# Reshaping a nanobody against a Pseudomonas HIT family protein

The binder covered a patch of a Pseudomonas HIT family protein made up of a short N-terminal helix, neighboring strands and loops, and one side of a longer helix. Leucines and other nonpolar residues lay there among histidines and acidic side chains.

Target sequence: MKIDPAFILHETEHWQLNHHLASRLPGYLMLGAKTPAHSLAHMPPAALAELGGLMAMTQRVMEAHLHPKWLYISRYGHMPGLPLHFHFIPVYDWVEQLFWRDERYRVLQ

Starting nanobody sequence: QVQLQESGGGLVQAGGSLRLSCAASGNLSAFLSIGWYRQAPGKEREFVAAISGFGSTKYADSVKGRFTISRDNAKNTVYLQMNSLKPEDTAVYYCASLELDYWGQGTQVTVSS

The two are predicted to dock like this:
């Protein structure tokens, strides 16, 4: 997977936070595990220990910089070849009309 | 409305230093990631460095150890400190927010031997 380094926004020992590669929705972020586990039940305890703080910090930064109307945090499991990851999907007033037609939001329709 | 403005380019001899600035005007909505890119004549634009709203920095291998990106949030400005400059660093340098598809106009850096 080719990724522009500017899209890698934050890293820890166990997680990487990057902008969604295929999306044109500004601020659509992916928090992905660096381990190969595909289930939270099989994540190393150290990775799980980081997760809550990372999700909270991610939401705080998104709110401070993007001012979304609301934020979805979702885990989906149907992307083969990707490690376990969480979607952070901002919804803005100006994009709300297009919300349900965007490919990234289809699982919520 | 956000605009990105580069400054600090110029002519410098090999081994010298320059500091580029990227100022954001209006609201600082270009803030999840600001990157520097460069394009030499006849070549494709390439990534140089980036800094995120989380404070993380990334560098192209060709500039690691020589260039440093930093951000001053109070001034809405991102800096690229370029040390130990080489003739192959000659290019137009752009700052950009890729997620917002905002690009500055570019500033010329010329490194003479």
């Amino acid at each position: 997977m080719k990724i522009d380094p500017a899209f890698i926004l934050h890293e820890t020992e166990h997680w990487q936070l990057n902008h969604h590669l295929a999306s044109r929705l500004p601020g659509y972020l992916m928090l992905g595990a660096k381990t190969p586990a595909h289930s939270l039940a099989h994540m190393p305890p150290a990775a799980l220990a980081e997760l809550g703080g990372l999700m909270a910090m991610t939401q705080r930064v998104m709110e401070a910089h993007l001012h979304p109307k609301w934020l979805y945090i979702s885990r989906y499991g149907h992307m083969p070849g990707l490690p376990l990851h969480f979607h952070f999907i901002p919804v803005y007033d100006w994009v709300e009309q297009l919300f349900w037609r965007d490919e990234r939001y289809r699982v919520l329709q | 409305q956000v605009q990105l403005q580069e400054s600090g380019g110029g002519l410098v001899q090999a081994g010298g230093s320059l500091r580029l600035s990227c100022a954001a005007s209006g609201n600082l909505s270009a803030f999840l990631s600001i990157g520097w890119y460069r394009q030499a004549p006849g070549k494709e634009r390439e990534f140089v460095a980036a800094i995120s709203g989380f404070g993380s920095t990334k560098y192209a291998d060709s500039v690691k150890g020589r260039f440093t990106i930093s951000r001053d949030n109070a001034k809405n400005t991102v800096y690229l400190q370029m040390n130990s400059l080489k003739p192959e660093d000659t290019a137009v340098y752009y700052c950009a927010s890729l997620e917002l598809d905002y690009w500055g106009q570019g500033t010329q850096v010329t490194v003479s031997s």

All structures and binding outcomes here came from computation, not experiment. Numbering runs sequentially along each chain, without an antibody scheme. A script chose the substitutions, always in the nanobody, and each variant was compared with the parent sequence, the best design up to that point.

## Phe31→Leu and Ser52→Gly

Phe31 in CDR1 grazed the target's His65, while Ser52 in CDR2 lay against target Leu9 and hydrogen-bonded to its backbone. The pair was predicted to impair binding, and no reliable pose emerged. Glycine has no side chain to make that bond, a plausible cost.

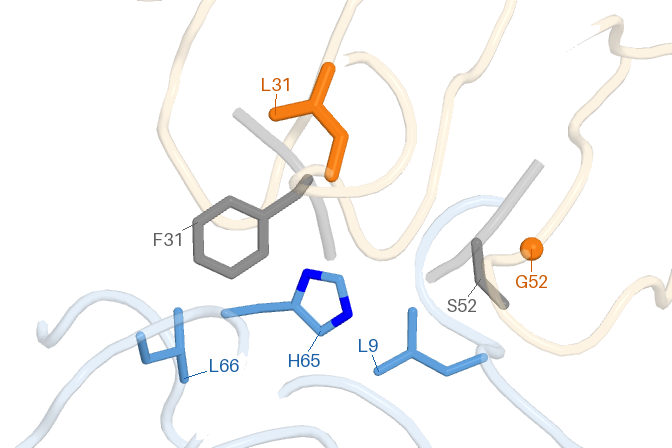
Phe31→Leu and Ser52→Gly near target Leu9, His65 and Leu66, with old side chains gray, new ones orange and target residues blue. Here and below, any dashes link polar atoms that lie close in one sampled model; a bond that most other predictions lack is treated as absent in the text.

## Phe31→Tyr, Phe54→Met and Leu98→Ile

Unlike the peripheral Phe31, Phe54 in CDR2 nestled among target Leu9, His10, Leu17, Met57, Thr58 and Val61. Leu98 in CDR3 met target Asp4 and Phe7. This variant was expected to hurt badly. Its placement was uncertain, leaving unexplained why such conservative changes fared poorly.

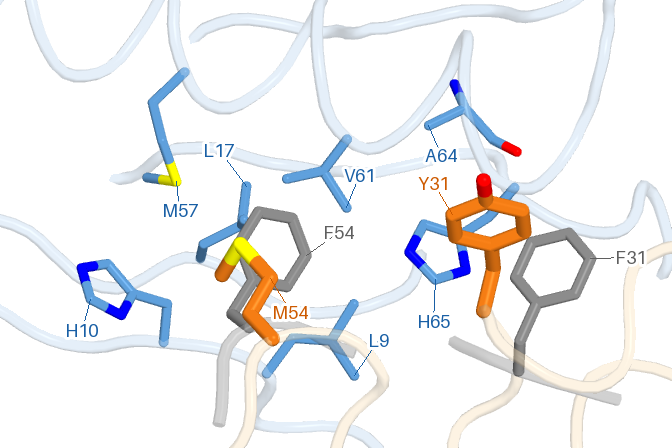
Phe54→Met and Phe31→Tyr laid onto the parent's pose, near target Leu9, Met57, Val61 and His65.

## Phe31→Pro and Leu100→His

Phe31 only skirted the target, whereas Leu100 in CDR3 rested on target Pro26. Predicted binding was severely impaired, with no dependable pose. Proline may have distorted CDR1, or histidine may have been too polar for Pro26.

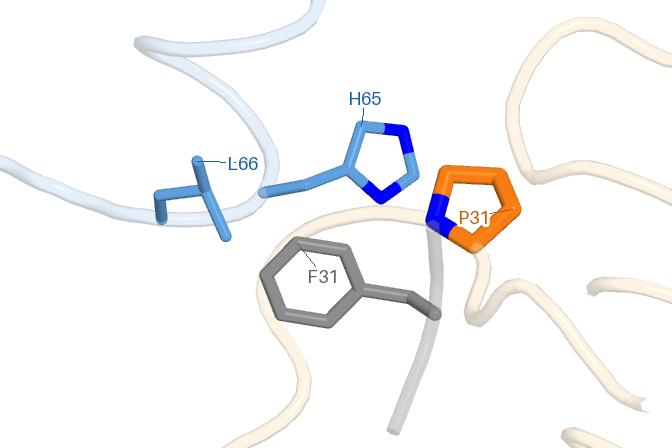
Phe31→Pro laid onto the parent's pose, beside target His65 and Leu66.

## Phe31→Ile and Phe54→Gly

These substitutions removed one ring at the interface's edge and another between the target's Leu9 strand and Val61 helix. They were expected to hurt greatly. No pose was trustworthy, but glycine would presumably leave that largely nonpolar pocket empty.

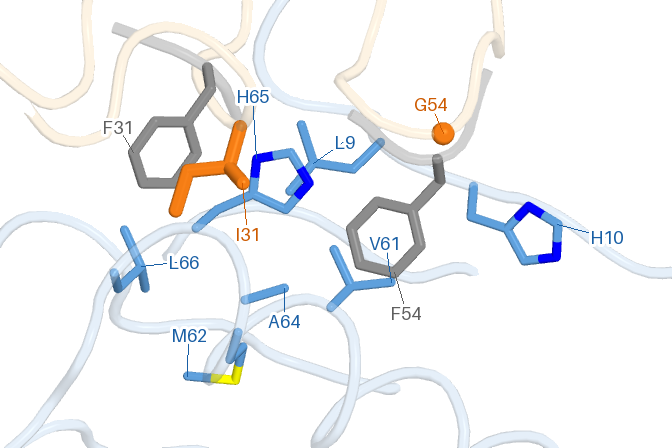
Phe54→Gly and Phe31→Ile laid onto the parent's pose, near target Leu9, His10, Val61 and His65.

## Ser56→Trp and Glu99→Phe

Ser56 in CDR2 brushed target Ile8, Leu9 and His10, and Glu99 in CDR3 leaned on target His19. The two aromatics were predicted to impair binding. The complex was poorly defined, so crowding by either ring was only a guess.

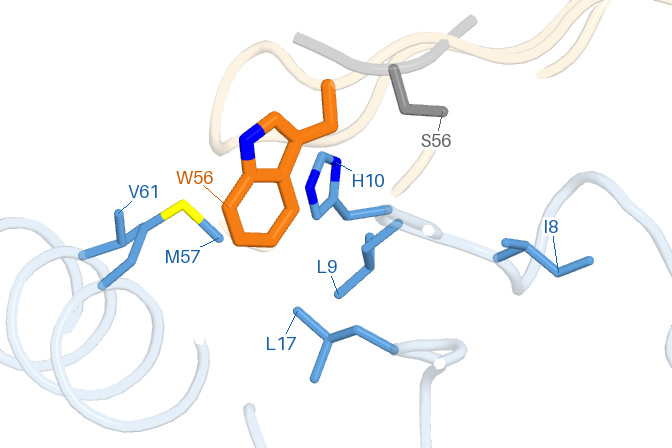
Ser56→Trp beside target Ile8, Leu9 and His10.

## Leu32→Arg and Leu98→Ser

Leu32 in CDR1 sat against target Leu29 and Leu66, and Leu98 against target Asp4 and Phe7. Replacing both was expected to hurt substantially, and no convincing pose formed. Burying arginine's charge among leucines was probably costly, and serine offered Phe7 little surface.

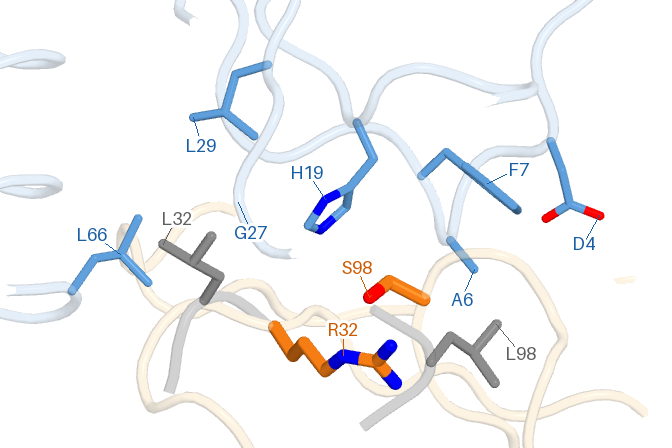
Leu32→Arg and Leu98→Ser near target Asp4, Phe7, Leu29 and Leu66.

## Leu32→Met and Ser33→Val

Next to Leu32 and its leucine partners, Ser33 hydrogen-bonded to the backbone of target Ala6. The prediction was for impaired binding, without a settled pose. Valine lacks the hydroxyl for that bond, though the more flexible methionine could also have contributed.

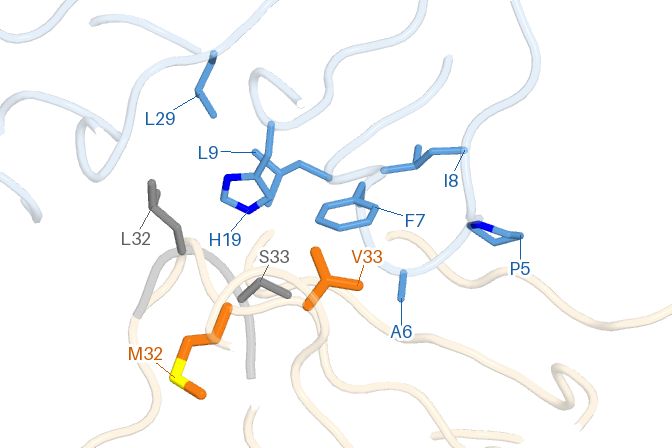
Ser33→Val and Leu32→Met near target Ala6, Leu9, His19 and Leu29.

## Phe54→Gln and Leu98→Phe

Phe54 occupied the pocket by target Met57 and Val61, while Leu98 adjoined target Phe7. These substitutions were predicted to impair binding sharply. With no credible pose, one possible explanation was that glutamine's polar amide suited the greasy pocket poorly.

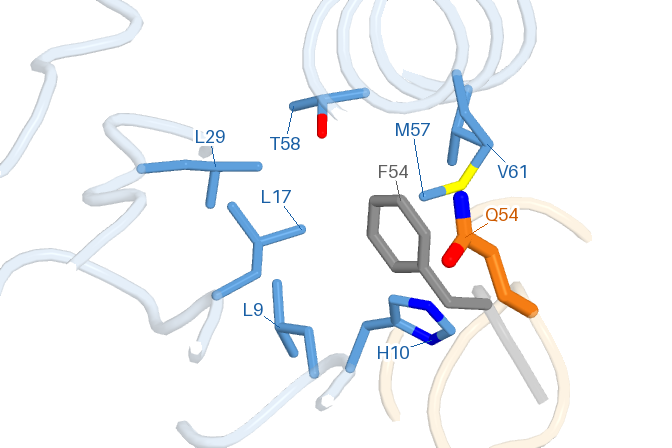
Phe54→Gln laid onto the parent's pose, among target Leu9, Leu17, Met57 and Val61.

## Phe31→Ala, Leu32→Ile and Phe54→Ile

Phe31 hardly reached the target, but Leu32 met its Leu29 and Leu66, and Phe54 filled its pocket. The trio was expected to hurt considerably and yielded no firm pose. Isoleucine branches close to the backbone, so shape may have mattered even with hydrophobicity preserved.

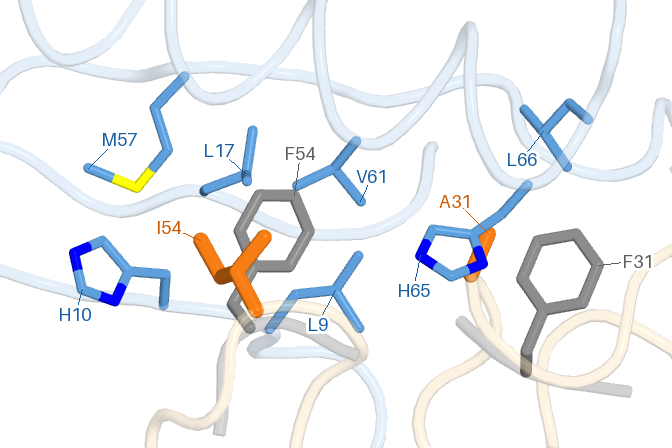
Phe54→Ile and Phe31→Ala near target Leu9, Met57, Val61 and His65.

## Phe31→Leu and Leu98→His

Phe31 lightly touched target His65, and Leu98 lay on target Asp4 and Phe7. Predicted binding was essentially unchanged, so the parent sequence stayed.

Leu31 remained marginal, while His98 contacted target Phe7 and His19. Binder Ser56 gained a hydrogen bond to target His10, but binder Leu100 left target Pro26, among other shifts that apparently balanced out. The tolerance of Leu31 here pointed to Ser52→Gly as the earlier pair's likelier liability.

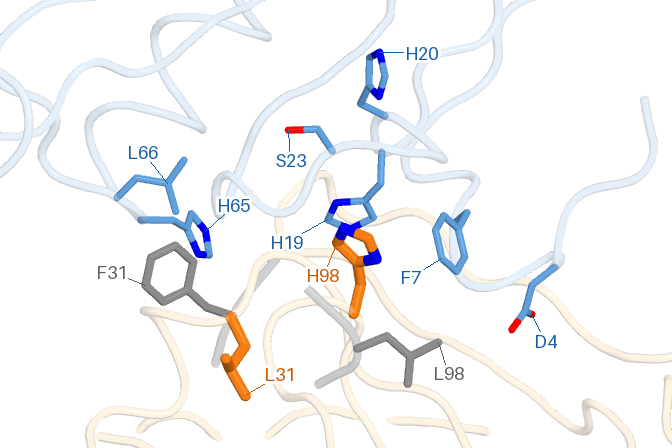
Leu98→His and Phe31→Leu near target Asp4, Phe7, His19 and His65.

## Ser52→Asp and Ser56→Thr

Ser52 bonded to the backbone of target Leu9, with Ser56 loosely alongside that strand. The variant was predicted to impair binding heavily and could not be placed reliably. Aspartate cannot normally donate a hydrogen bond, which may have mattered against the strand's backbone.

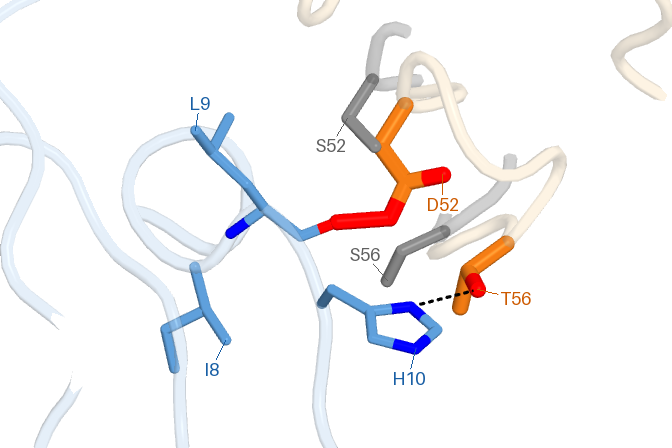
Ser52→Asp and Ser56→Thr beside target Ile8, Leu9 and His10.

## Gly53→Val and Leu100→Tyr

Gly53 in CDR2 scarcely reached target Val61 and His65, and Leu100 covered target Pro26. Together the substitutions were expected to help, and both entered the parent sequence.

Val53 now pressed against His65, while Tyr100 kept the Pro26 contact. Filling a gap and setting an aromatic ring against proline were both plausible gains, though neither was tested alone.

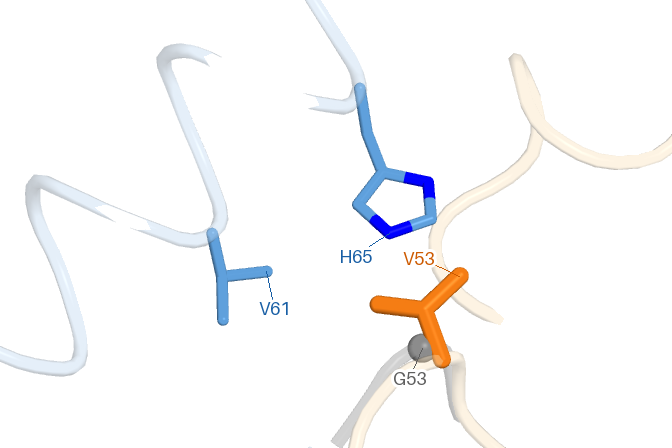
Gly53→Val beside target Val61 and His65.

## Leu32→Phe and Asp101→Thr

In the new parent, Leu32 touched target Leu9, Leu29 and Leu66, while Asp101 in CDR3 had no consistent partner on the target. Binding was predicted to be greatly impaired, and the pose was unresolved. Phenylalanine may have overfilled the leucine cluster, although losing Asp101 could have altered CDR3.

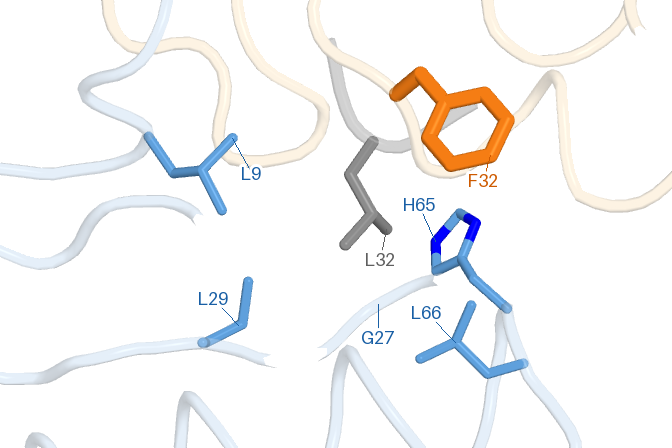
Leu32→Phe among target Leu9, Leu29 and Leu66.

## Leu32→Gln and Val53→Gln

Leu32 sat in the target's leucine cluster and Val53 against its His65. Two glutamines were expected to hurt markedly. No clear pose emerged, but amides would likely be poor replacements for this nonpolar packing.

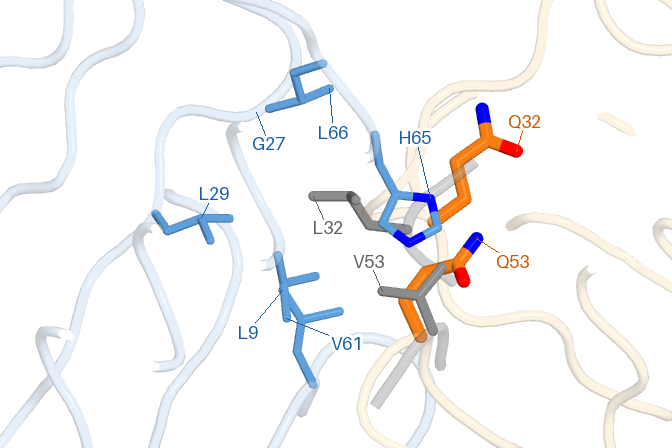
Leu32→Gln and Val53→Gln near target Leu9, Leu29, His65 and Leu66.

## Ser52→Asn and Tyr100→Trp

Ser52 held the backbone of target Leu9, and Tyr100 lay over target Pro26. This pair was expected neither to help nor to hurt appreciably, and was not retained.

Asn52 preserved the backbone bond, consistent with a need for a donor there. Trp100 kept Pro26 and also reached target Trp94, while binder Ser33 switched its hydrogen bond from target Ala6 to His19.

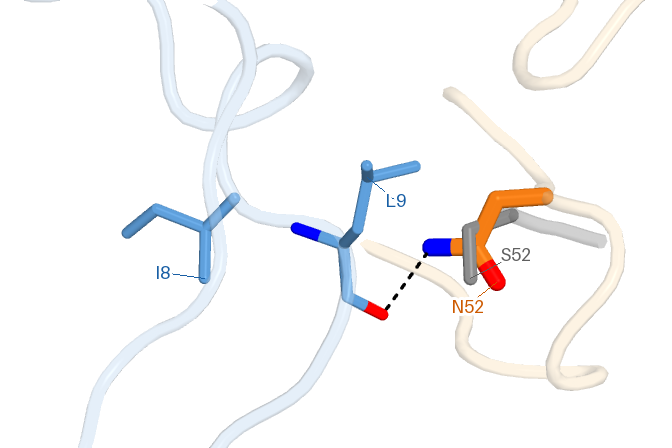
Ser52→Asn beside target Ile8 and Leu9.

## Ala30→Ser, Phe54→Leu and Leu98→Pro

Ala30 in CDR1 skimmed target His65 and Leu66, Phe54 filled its pocket, and Leu98 met target Asp4 and Phe7. The combination was predicted to improve binding, and all three were carried forward.

Ser30 stayed peripheral. Leu54 lost target Leu17 but retained Leu9, His10, Met57 and Val61, and Pro98 settled against target Ala6, Phe7 and His19. Binder Leu32 added target His19 and His65, while binder Ser33 traded its Ala6 bond for one to His19. Proline may have stiffened CDR3 in a useful shape, but no substitution could be credited individually.

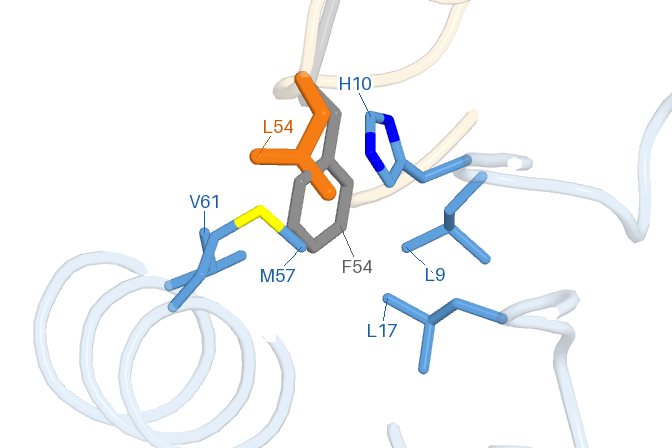
Phe54→Leu among target Leu9, His10, Leu17, Met57 and Val61.

## Ser33→Thr and Glu99→Ala

Both old residues engaged target His19, Ser33 through a hydrogen bond and Glu99 through packing. The substitutions were expected to help, and this variant became the parent sequence.

Thr33 bonded to both His19 and the backbone of target Ala6, and packed against target Leu9 and His19. Ala99 touched target Phe7 and His19, and binder Tyr100 also reached His19. Threonine's methyl probably added packing while its hydroxyl kept the bonding, and the smaller alanine may have allowed a closer fit.

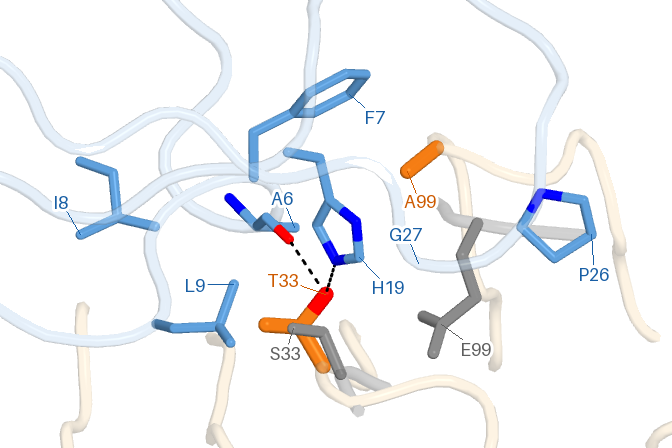
Ser33→Thr and Glu99→Ala near target Ala6, Phe7, Leu9 and His19.

## Ser56→Arg, Pro98→Lys and Tyr100→Trp

Ser56 grazed target Leu9 and His10, and Pro98 rested on target Ala6 and Phe7. Tyr100 contacted target His19 and Pro26 and hydrogen-bonded to the Gly27 backbone. These changes were predicted to impair binding strongly.

Arg56 met His10, and Lys98 formed a salt bridge with target Asp4 but lost Ala6. Trp100 kept only Pro26, and binder Ser29 lost a hydrogen bond to target His65. The new charge pair apparently could not repay these losses.

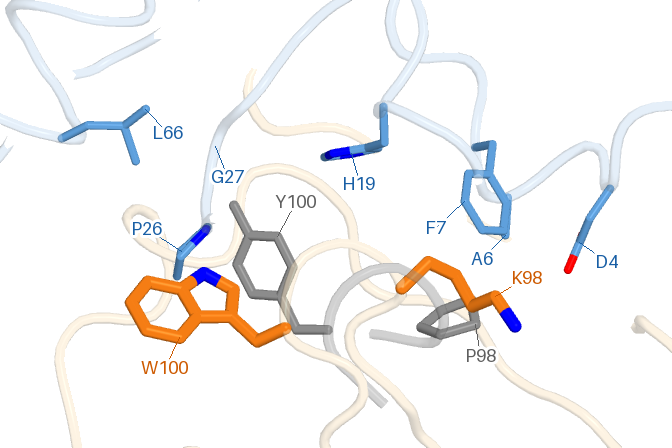
Tyr100→Trp and Pro98→Lys near target Asp4, Phe7, His19, Pro26 and Gly27.

## What the predictions favor on this surface

The best design carried Ala30→Ser, Ser33→Thr, Gly53→Val, Phe54→Leu, Leu98→Pro, Glu99→Ala and Leu100→Tyr. Its predicted binding was far better than at the start, with moderate confidence in the modelled interface.

Final nanobody sequence: QVQLQESGGGLVQAGGSLRLSCAASGNLSSFLTIGWYRQAPGKEREFVAAISVLGSTKYADSVKGRFTISRDNAKNTVYLQMNSLKPEDTAVYYCASPAYDYWGQGTQVTVSS

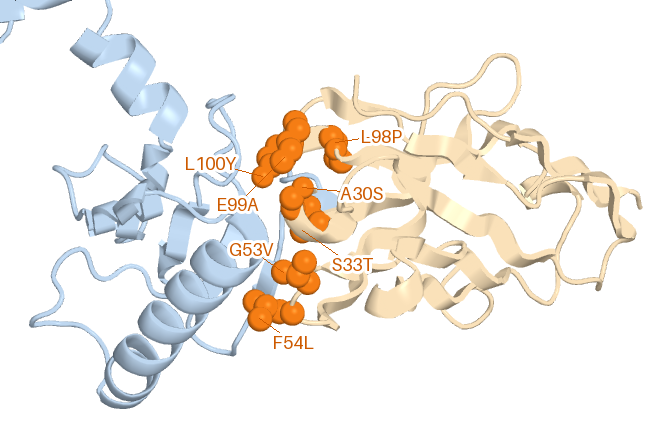
The final complex, with the target pale blue, the binder pale orange and substituted side chains as orange spheres.

The predictions favor leucine at binder position 32, against target Leu9, Leu29 and Leu66, and leucine or phenylalanine at 54, by target Met57 and Val61. They favor compact hydrogen-bond donors facing the target's backbone: threonine at 33, and serine or asparagine at 52. Val53 suits target His65, while Pro98, Ala99 and Tyr100 cover target Phe7, His19 and Pro26. The unchanged binder residues Tyr37 and Lys58 pair with target Asp4 and Glu11.

Because substitutions always came in groups, the warnings are inferences. The predictions argue against replacing Leu32, putting glycine or a polar residue at 54, removing the donors at 33 or 52, and giving up close packing in CDR3 for a salt bridge.